Designing an antibody against a TUDOR domain-containing protein

The target is the hypervirulence associated protein TUDOR domain-containing protein from Dikarya, or possibly one domain of it.

Target sequence: MCDNKVTDKHENVINPGDYVGTKIRGGMHEGHVEEIIMDQKRAEEVAVKNPPKVRFKNKNGKMVAHNPSTLEINDTQ

Starting antibody Fv, numbered sequentially along each chain: VH: QVQLVQSGAEVKKPGASVKVSCKASGYTFTSYLMHWVRQAPGQGLEWMGRINPENGIAKYAPRLQDRVTMTRDTSTSTVYMELSSLRSEDTAVYYCARVQPFTGMLYWGQGTTVTVSS VL: DVVMTQSPLSLPVTLGQPASISCKSSQSLLNAFGNNALHWFQQRPGQSPRRLIYKASNRDSGVPDRFSGSGSGTDFTLKISRVEAEDVGVYYCMQSLKIQKTFGQGTRLEIK

A model of the two together, with the target as the first chain:
């Protein structure tokens, strides 16, 4: 599973539990990483396109998924 | 009344290992990252790594990655930092520090002096 | 590594006079959240470090208003408007943009 590492926009490895964020149109998506989706089968199970994706619950409680390279880890969370 | 209480001073020989503890109280232990920072005598601060106490996943400074291990025990609200293959340049005061959300490190332990000498 | 460079490293100051400490980073500290991930710490003799300023310009709770932080991107300044005896110690800047946190070398403030 070492080969399944993904990195944020600053080349930091993203792990489950990390707090991540990205700008979106009209605001931010941010939250604690729940899952890193690496393969197409798992992506289909959770209705996510074009792995790899980082899946987390946003502030409003809804699940979102983003490309790893668009995210920034915030260790001050 | 967040409190971080560290284990006592250690004297070690080169090549040995040291394990420093940091017992947390006054907050939900698993909700906040715990960082380790050290300071050699007369020197500045060096970040060593941090651990997520909820899942036990740690991230380490590249310089120390091969020699440092951070663990936690949720039943005692305690984190541990172990440094192996000690050298004289590892002589330092070792601090644990709790991350305050959105702002950075805020609460510090009292420090643990580790002396590595022949 | 993000390199943090402080100047001066030694800062003797007369009581009641202002002091200014510079911190420069090897890369911009402006994060995706629109904040400068730069923080200032004070370490009094024999004590653990204490945070003074977070996100470049925000004073922590209980920090006197004679302390202020400014700057953006790569250039940051900590100012003390009127130095008091209890301000003696070493001051560090620290970046938190990256997982690997890095500190400046420290500035030793002394009363002359």
């Amino acid at each position: 599973m070492c080969d399944n590492k993904v990195t944020d926009k600053h080349e930091n490895v993203i792990n489950p539990g990390d707090y991540v964020g990205t700008k979106i149109r009209g605001g931010m998506h941010e939250g604690h990483v729940e899952e890193i989706i690496m393969d197409q089968k798992r992506a289909e199970e959770v209705a996510v396109k074009n792995p790899p994706k980082v899946r987390f619950k946003n502030k409003n409680g809804k699940m979102v998924a983003h490309n790893p390279s668009t995210l920034e880890i915030n260790d001050t969370q | 009344q967040v409190q971080l209480v560290q284990s006592g001073a250690e004297v070690k020989k080169p090549g040995a290992s040291v394990k420093v503890s940091c017992k947390a109280s006054g907050y939900t232990f698993t909700s906040y990252l715990m960082h380790w920072v050290r300071q050699a005598p007369g020197q500045g601060l060096e970040w060593m790594g941090r651990i997520n106490p909820e899942n036990g996943i740690a991230k380490y400074a590249p310089r120390l990655q091969d020699r440092v291990t951070m663990t936690r025990d949720t039943s005692t609200s305690t984190v541990y930092m172990e440094l192996s293959s000690l050298r004289s340049e590892d002589t330092a005061v070792y601090y644990c520090a709790r991350v305050q959300p959105f702002t950075g490190m805020l609460y510090w332990g009292q420090g643990t002096t580790v002396t590595v000498s022949s | 590594d993000v390199v943090m460079t402080q100047s001066p490293l030694s800062l003797p100051v007369t009581l009641g006079q202002p002091a200014s400490i510079s911190c420069k980073s090897s890369q911009s500290l402006l994060n995706a959240f629109g904040n400068n991930a730069l923080h200032w710490f004070q370490q009094r003799p024999g004590q653990s470090p204490r945070r003074l300023i977070y996100k470049a310009s925000n004073r922590d709770s209980g920090v006197p208003d004679r302390f202020s932080g400014s700057g953006s991107g790569t250039d940051f300044t900590l100012k003390i408007s009127r130095v008091e005896a209890e301000d003696v110690g070493v001051y560090y800047c620290m970046q938190s943009l990256k997982i690997q946190k890095t500190f400046g070398q420290g500035t030793r403030l002394e009363i002359k």

Every structure and binding outcome here is a computed prediction, with nothing measured in the laboratory.

Light-chain F33, in CDR-L1, rests against the target's G21, M28, E30 and N74. Should we expect tighter or looser binding after F33W? Tighter. Tryptophan keeps those contacts, reaches target Y19, V20 and E72, and hydrogen bonds to E30. Its broader ring and NH donor probably suit this patch of strand. The variant becomes the best design so far.

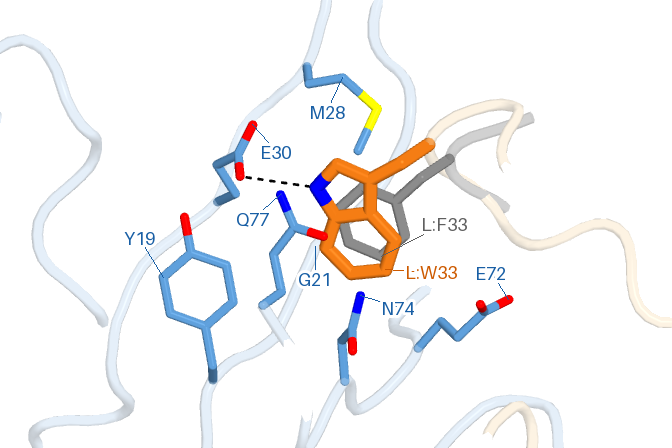
Light-chain F33W, with the old side chain gray, the new one orange, and target residues including Y19, G21, M28 and E30 blue. Throughout, dashed lines are the polar contacts of just the one model drawn; the text goes by what most predictions agree on, which may be fewer bonds.

Light-chain L97, in CDR-L3, only grazes target H10, E72 and I73. How does L97F change predicted affinity? It probably leaves it unchanged. The ring settles against H10, apparently adding too little to matter, and leucine stays.

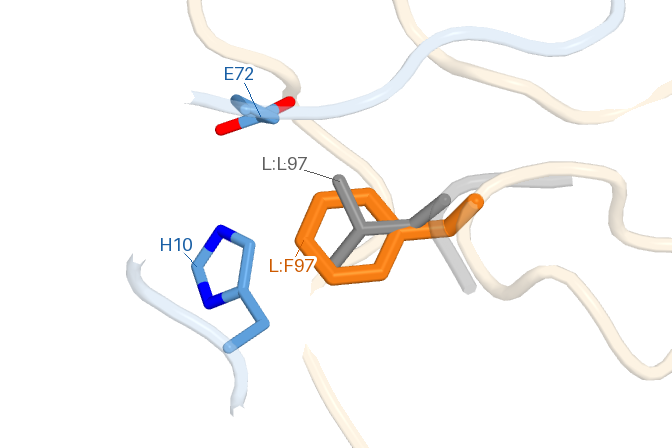
Light-chain L97F beside target H10 and E72.

Light-chain N31 has only faint contact with target E72 and N74. Would N31Y make the binder better? Probably not; it looks far worse. The variant cannot be placed reliably on the target, so there are no new contacts to read. Perhaps the small asparagine supports the loop carrying light-chain W33 in a way bulky tyrosine cannot.

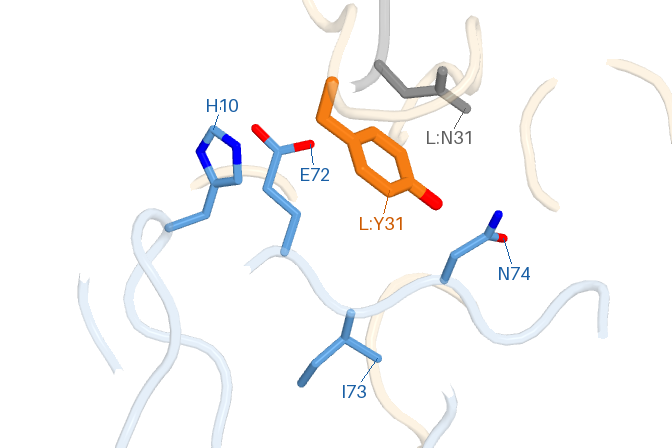
Light-chain N31Y with target H10, E72, I73 and N74.

Light-chain I99 lies against target N12 and I73. Does I99L raise, lower or preserve binding? It is predicted to preserve it. Leucine holds on to N12 but lets go of I73, suggesting some tolerance for a different aliphatic shape. The mutation is not kept.

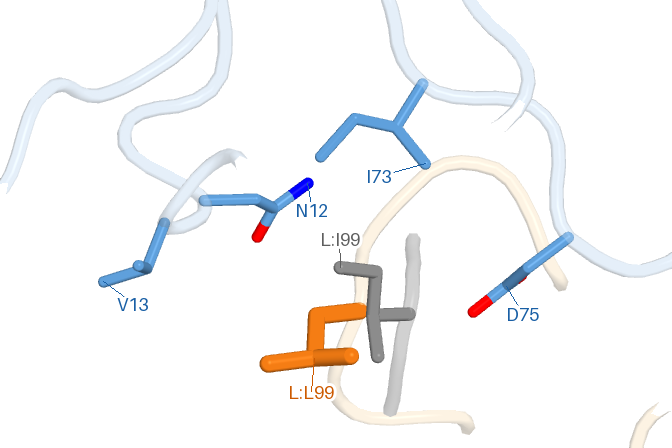
Light-chain I99L among target N12, V13, I73 and D75.

Light-chain W33 covers the target patch around G21 and M28 and hydrogen bonds to E30. Would W33L disrupt binding? Yes, the predicted loss is severe. No dependable bound structure emerges. Leucine is hydrophobic too, so the likely requirement is a broad, flat aromatic surface.

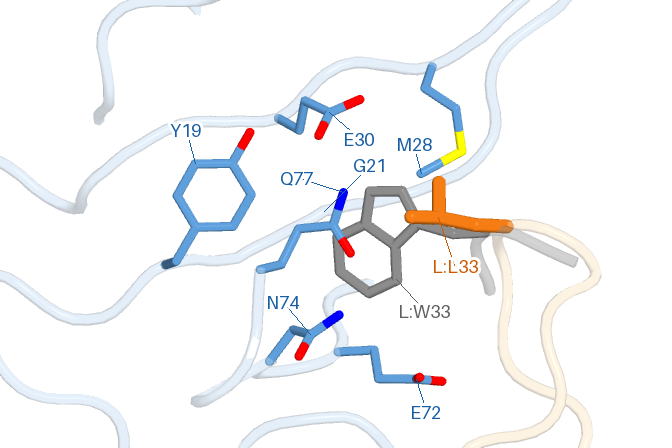
Light-chain W33L laid onto the earlier design's pose, near target Y19, G21, M28 and E30.

Heavy-chain T103, in CDR-H3, brushes target T76. Is modelled binding tighter or looser after T103S? Neither, really. Serine touches T76 just as lightly, so threonine's methyl group seems to contribute little. The best design so far keeps threonine.

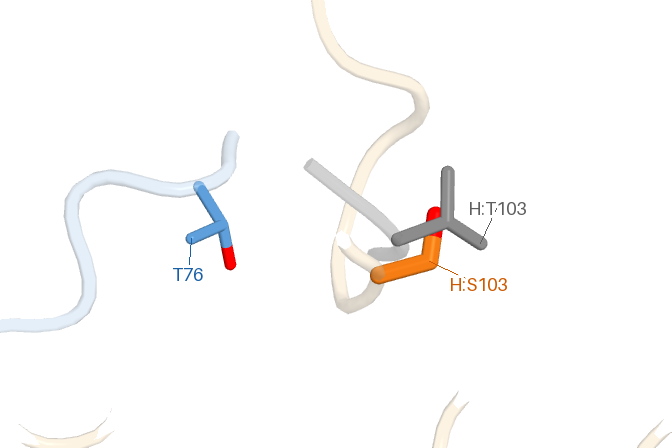
Heavy-chain T103S next to target T76.

Heavy-chain R50, in CDR-H2, forms salt bridges with target D18 and D75. What does R50W do to predicted affinity? It probably lowers it. Tryptophan leans on D75 and hydrogen bonds to it, while heavy-chain K59 gains a hydrogen bond to target N15. These apparently cannot replace a positive charge shared between two carboxylates.

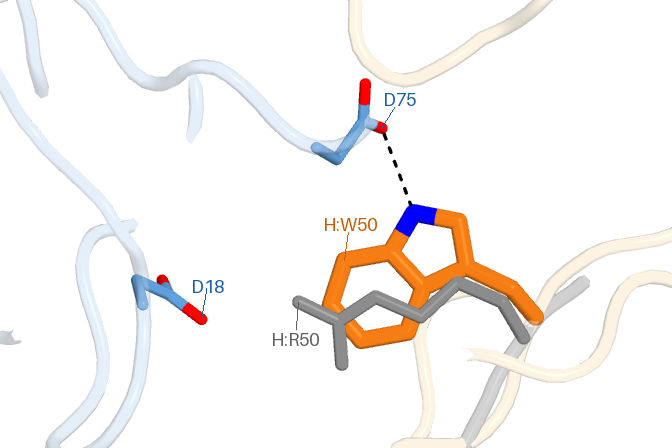
Heavy-chain R50W with target D18 and D75.

Heavy-chain F102 sits against target Q77 and shares a backbone-to-backbone hydrogen bond with T76. Would F102P make the binder better? Probably, yes, according to the prediction. Proline gives up the Q77 contact, but its backbone still hydrogen bonds to T76. The contacts alone do not explain the gain; proline may stiffen CDR-H3 in a useful shape. It joins light-chain W33 in the best design so far.

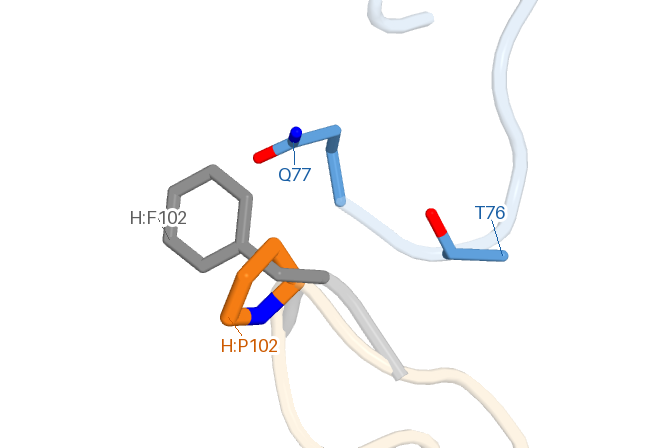
Heavy-chain F102P beside target T76 and Q77.

Heavy-chain N52 skims target G17, while light-chain A32 touches target E72 and hydrogen bonds to it through its own backbone. Do heavy-chain N52D and light-chain A32V together raise, lower or preserve binding? They are predicted to lower it. Aspartate still skims G17, and valine contacts target K9 and E72 without the hydrogen bond. That lost bond could be responsible, as could a negative charge near target D18, but the two mutations cannot be judged separately.

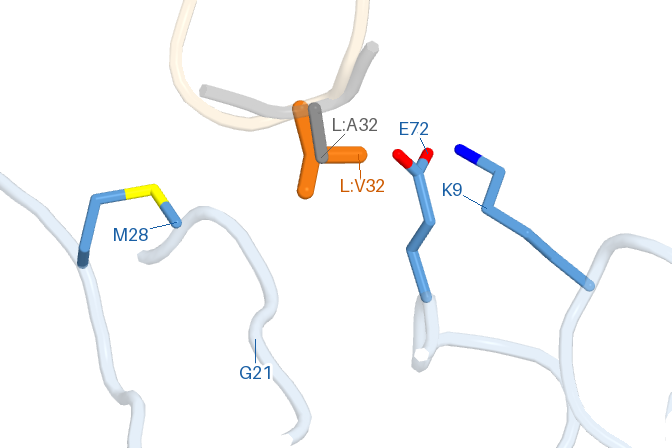
Light-chain A32V with target K9, G21, M28 and E72.

Light-chain W33 still spans the target's strands and bonds to E30. With heavy-chain P102 now present, would the reversal W33F disrupt binding? Yes, computed binding weakens. Phenylalanine loses target Y19, V20 and E72 along with the E30 hydrogen bond, although light-chain L97 now rests on target H10. The loss is milder than with leucine, suggesting that an aromatic ring does part of the job and the indole does more.

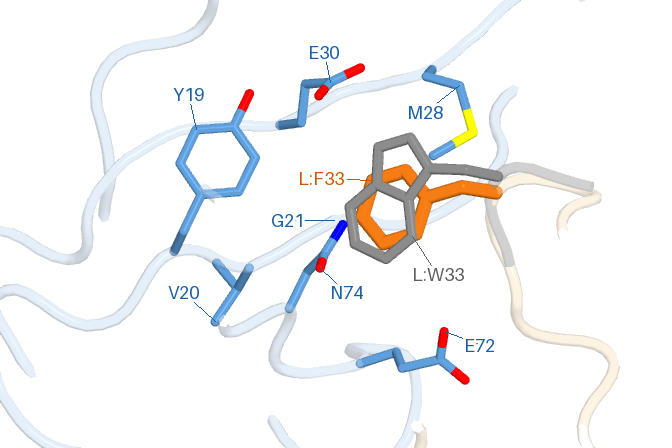
Light-chain W33F against target Y19, V20, G21, M28, E30, E72 and N74.

Heavy-chain L33, in CDR-H1, lies against target D75. Would you expect tighter or looser binding after L33R? Neither, really. Arginine exchanges that contact for hydrogen bonds to the backbone of target G17 and Q77. The trade seems to be about even, and leucine is retained.

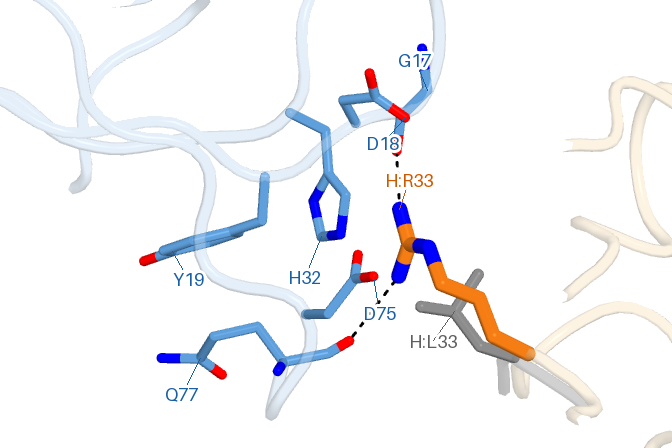
Heavy-chain L33R near target G17, D18, D75 and Q77.

Heavy-chain P101 rests on target Q77. How does P101H change modelled affinity? It probably lowers it. Histidine keeps the contact and adds a hydrogen bond to the Q77 backbone, but neighbouring heavy-chain P102 loses its bond to target T76. Proline at 101 may therefore matter for how it holds the loop.

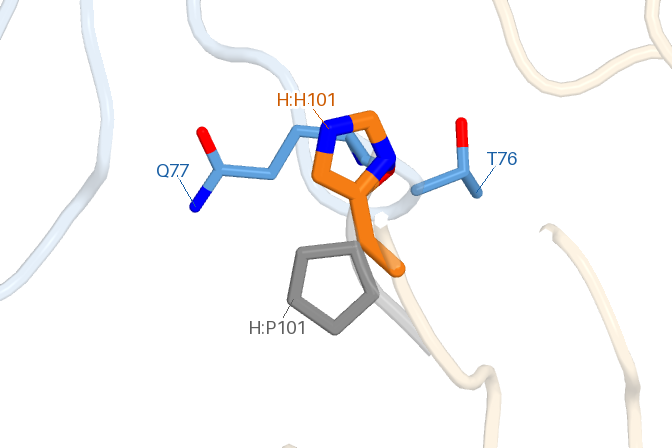
Heavy-chain P101H with target T76 and Q77.

Heavy-chain V99, also in CDR-H3, nestles against target T76. Would V99Q improve the binder? Probably not; the prediction looks worse. Glutamine contacts both D75 and T76 on the target and hydrogen bonds to the D75 backbone. Fitting in a longer, polar side chain may cost more than these contacts repay.

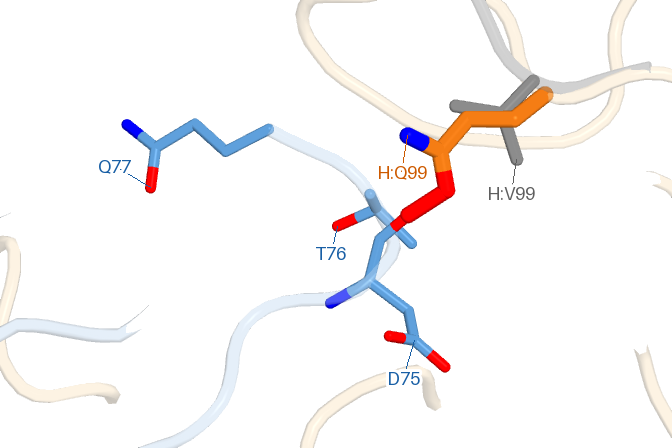
Heavy-chain V99Q among target D75, T76 and Q77.

Start again from heavy-chain V99 and its contact with target T76. Does V99H raise, lower or preserve predicted binding? It lowers it sharply. Histidine makes the same contacts as glutamine, including the bond to the target's D75 backbone, so they do not explain the larger drop. A rigid ring may simply be harder to accommodate.

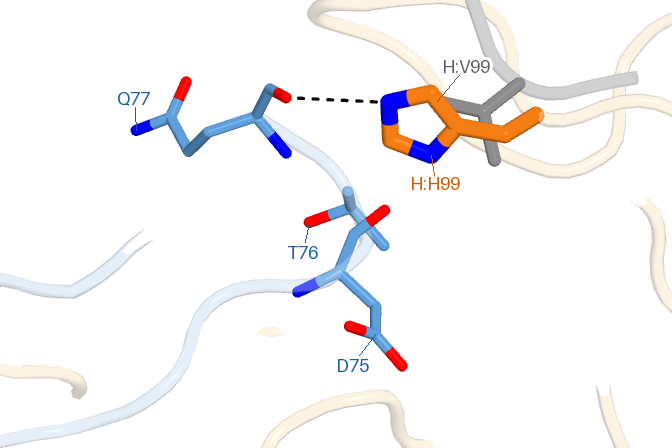
Heavy-chain V99H beside target D75, T76 and Q77.

Suppose the valine against target T76 shrinks instead. Would heavy-chain V99S disrupt binding? Yes, binding is predicted to suffer. Serine loses T76 and scarcely reaches target D75. Taken with glutamine and histidine, this suggests a site suited to a compact, nonpolar side chain.

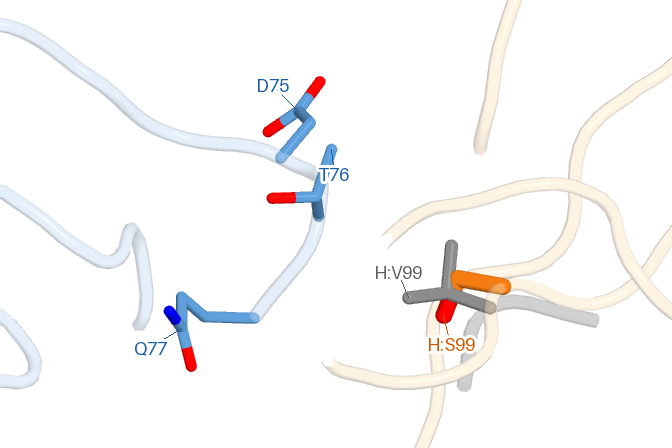
Heavy-chain V99S with target D75, T76 and Q77.

In CDR-L3, light-chain I99 contacts target N12 and I73, and light-chain K101 forms a salt bridge with target D75. Is predicted binding tighter or looser after I99V and K101Q together? Tighter. Valine keeps both contacts, while glutamine only brushes D75. Elsewhere, heavy-chain G104 gains a backbone-to-backbone hydrogen bond with target T76, and light-chain L97 settles on target H10. The loops may seat better despite the lost salt bridge, though neither mutation can be credited alone. Both enter the best design so far.

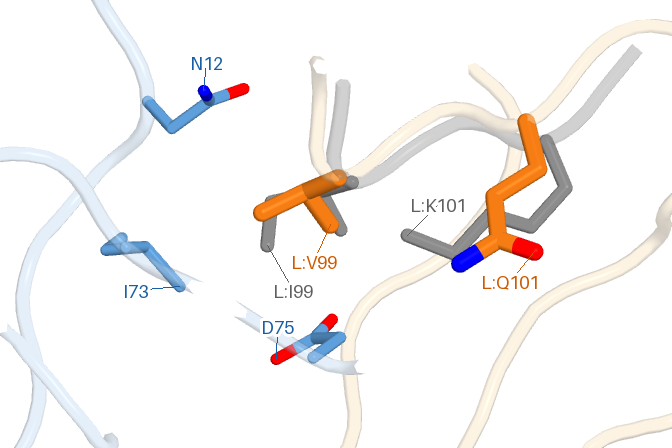
Light-chain I99V and K101Q with target N12, I73 and D75.

Heavy-chain T103 now shares a backbone-to-backbone hydrogen bond with target T76, which light-chain S96 just grazes. How do heavy-chain T103V and light-chain S96N change expected affinity? They probably lower it. Both new residues touch T76 only lightly, and the backbone bonds from heavy-chain positions 103 and 104 disappear. That loss is the likely cause, but either mutation could have brought it about.

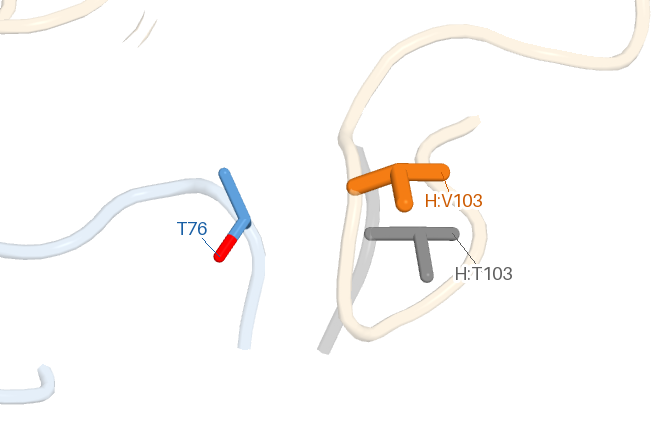
Heavy-chain T103V next to target T76.

Light-chain K98 lies along target H10. Would K98T make the binder better? Probably not; predicted binding looks unchanged. Threonine also contacts H10, which suggests that lysine's length and charge are dispensable here. The mutation is not carried forward.

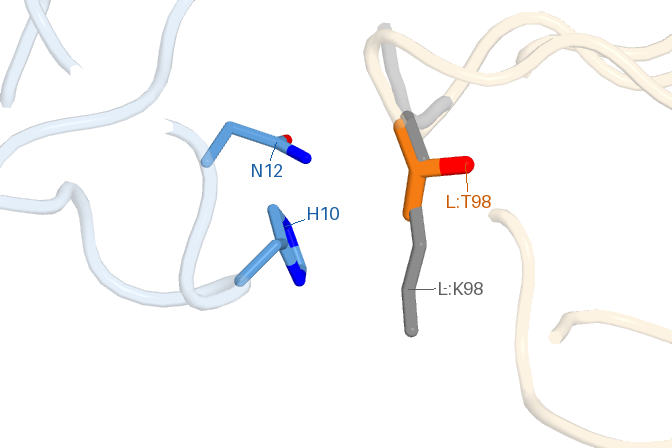
Light-chain K98T beside target H10 and N12.

The best design overall carries heavy-chain F102P and light-chain F33W, I99V and K101Q. Its interface is modelled with confidence, and it is predicted to bind far better than the starting antibody.

Final sequence: VH: QVQLVQSGAEVKKPGASVKVSCKASGYTFTSYLMHWVRQAPGQGLEWMGRINPENGIAKYAPRLQDRVTMTRDTSTSTVYMELSSLRSEDTAVYYCARVQPPTGMLYWGQGTTVTVSS VL: DVVMTQSPLSLPVTLGQPASISCKSSQSLLNAWGNNALHWFQQRPGQSPRRLIYKASNRDSGVPDRFSGSGSGTDFTLKISRVEAEDVGVYYCMQSLKVQQTFGQGTRLEIK

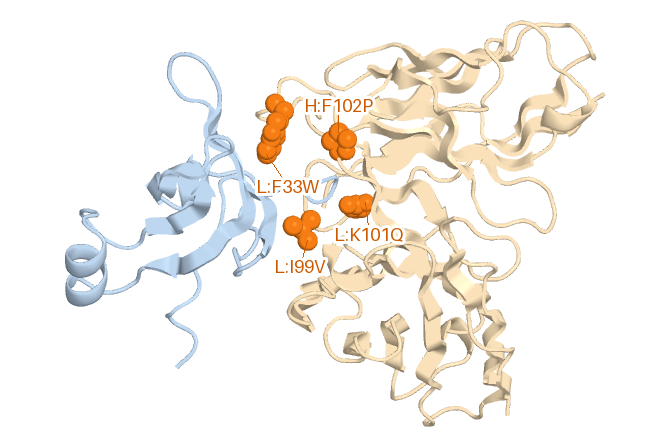
The whole final complex, with the target pale blue, the binder pale orange, and side chains that differ from the start as orange spheres.

So what does this target want from a binder? The predictions favor a broad aromatic side chain at light-chain 33, over target G21, M28 and E30, with tryptophan ahead of phenylalanine and leucine far behind. They favor arginine at heavy-chain 50 to pair with target D18 and D75. Along target T76 and Q77, they favor a compact valine at heavy-chain 99, prolines at 101 and 102, and backbone hydrogen bonds from 103 and 104. Light-chain V99 and Q101 are favored as a pair, while light-chain 97 and 98 and heavy-chain 33 tolerate the replacements tried.

The predictions argue against bulky tyrosine at light-chain 31, polar replacements for heavy-chain V99, and heavy-chain N52D combined with light-chain A32V. They also disfavor mutations that cost CDR-H3 its backbone bonds to target T76, even when a new side chain offers a hydrogen bond in exchange.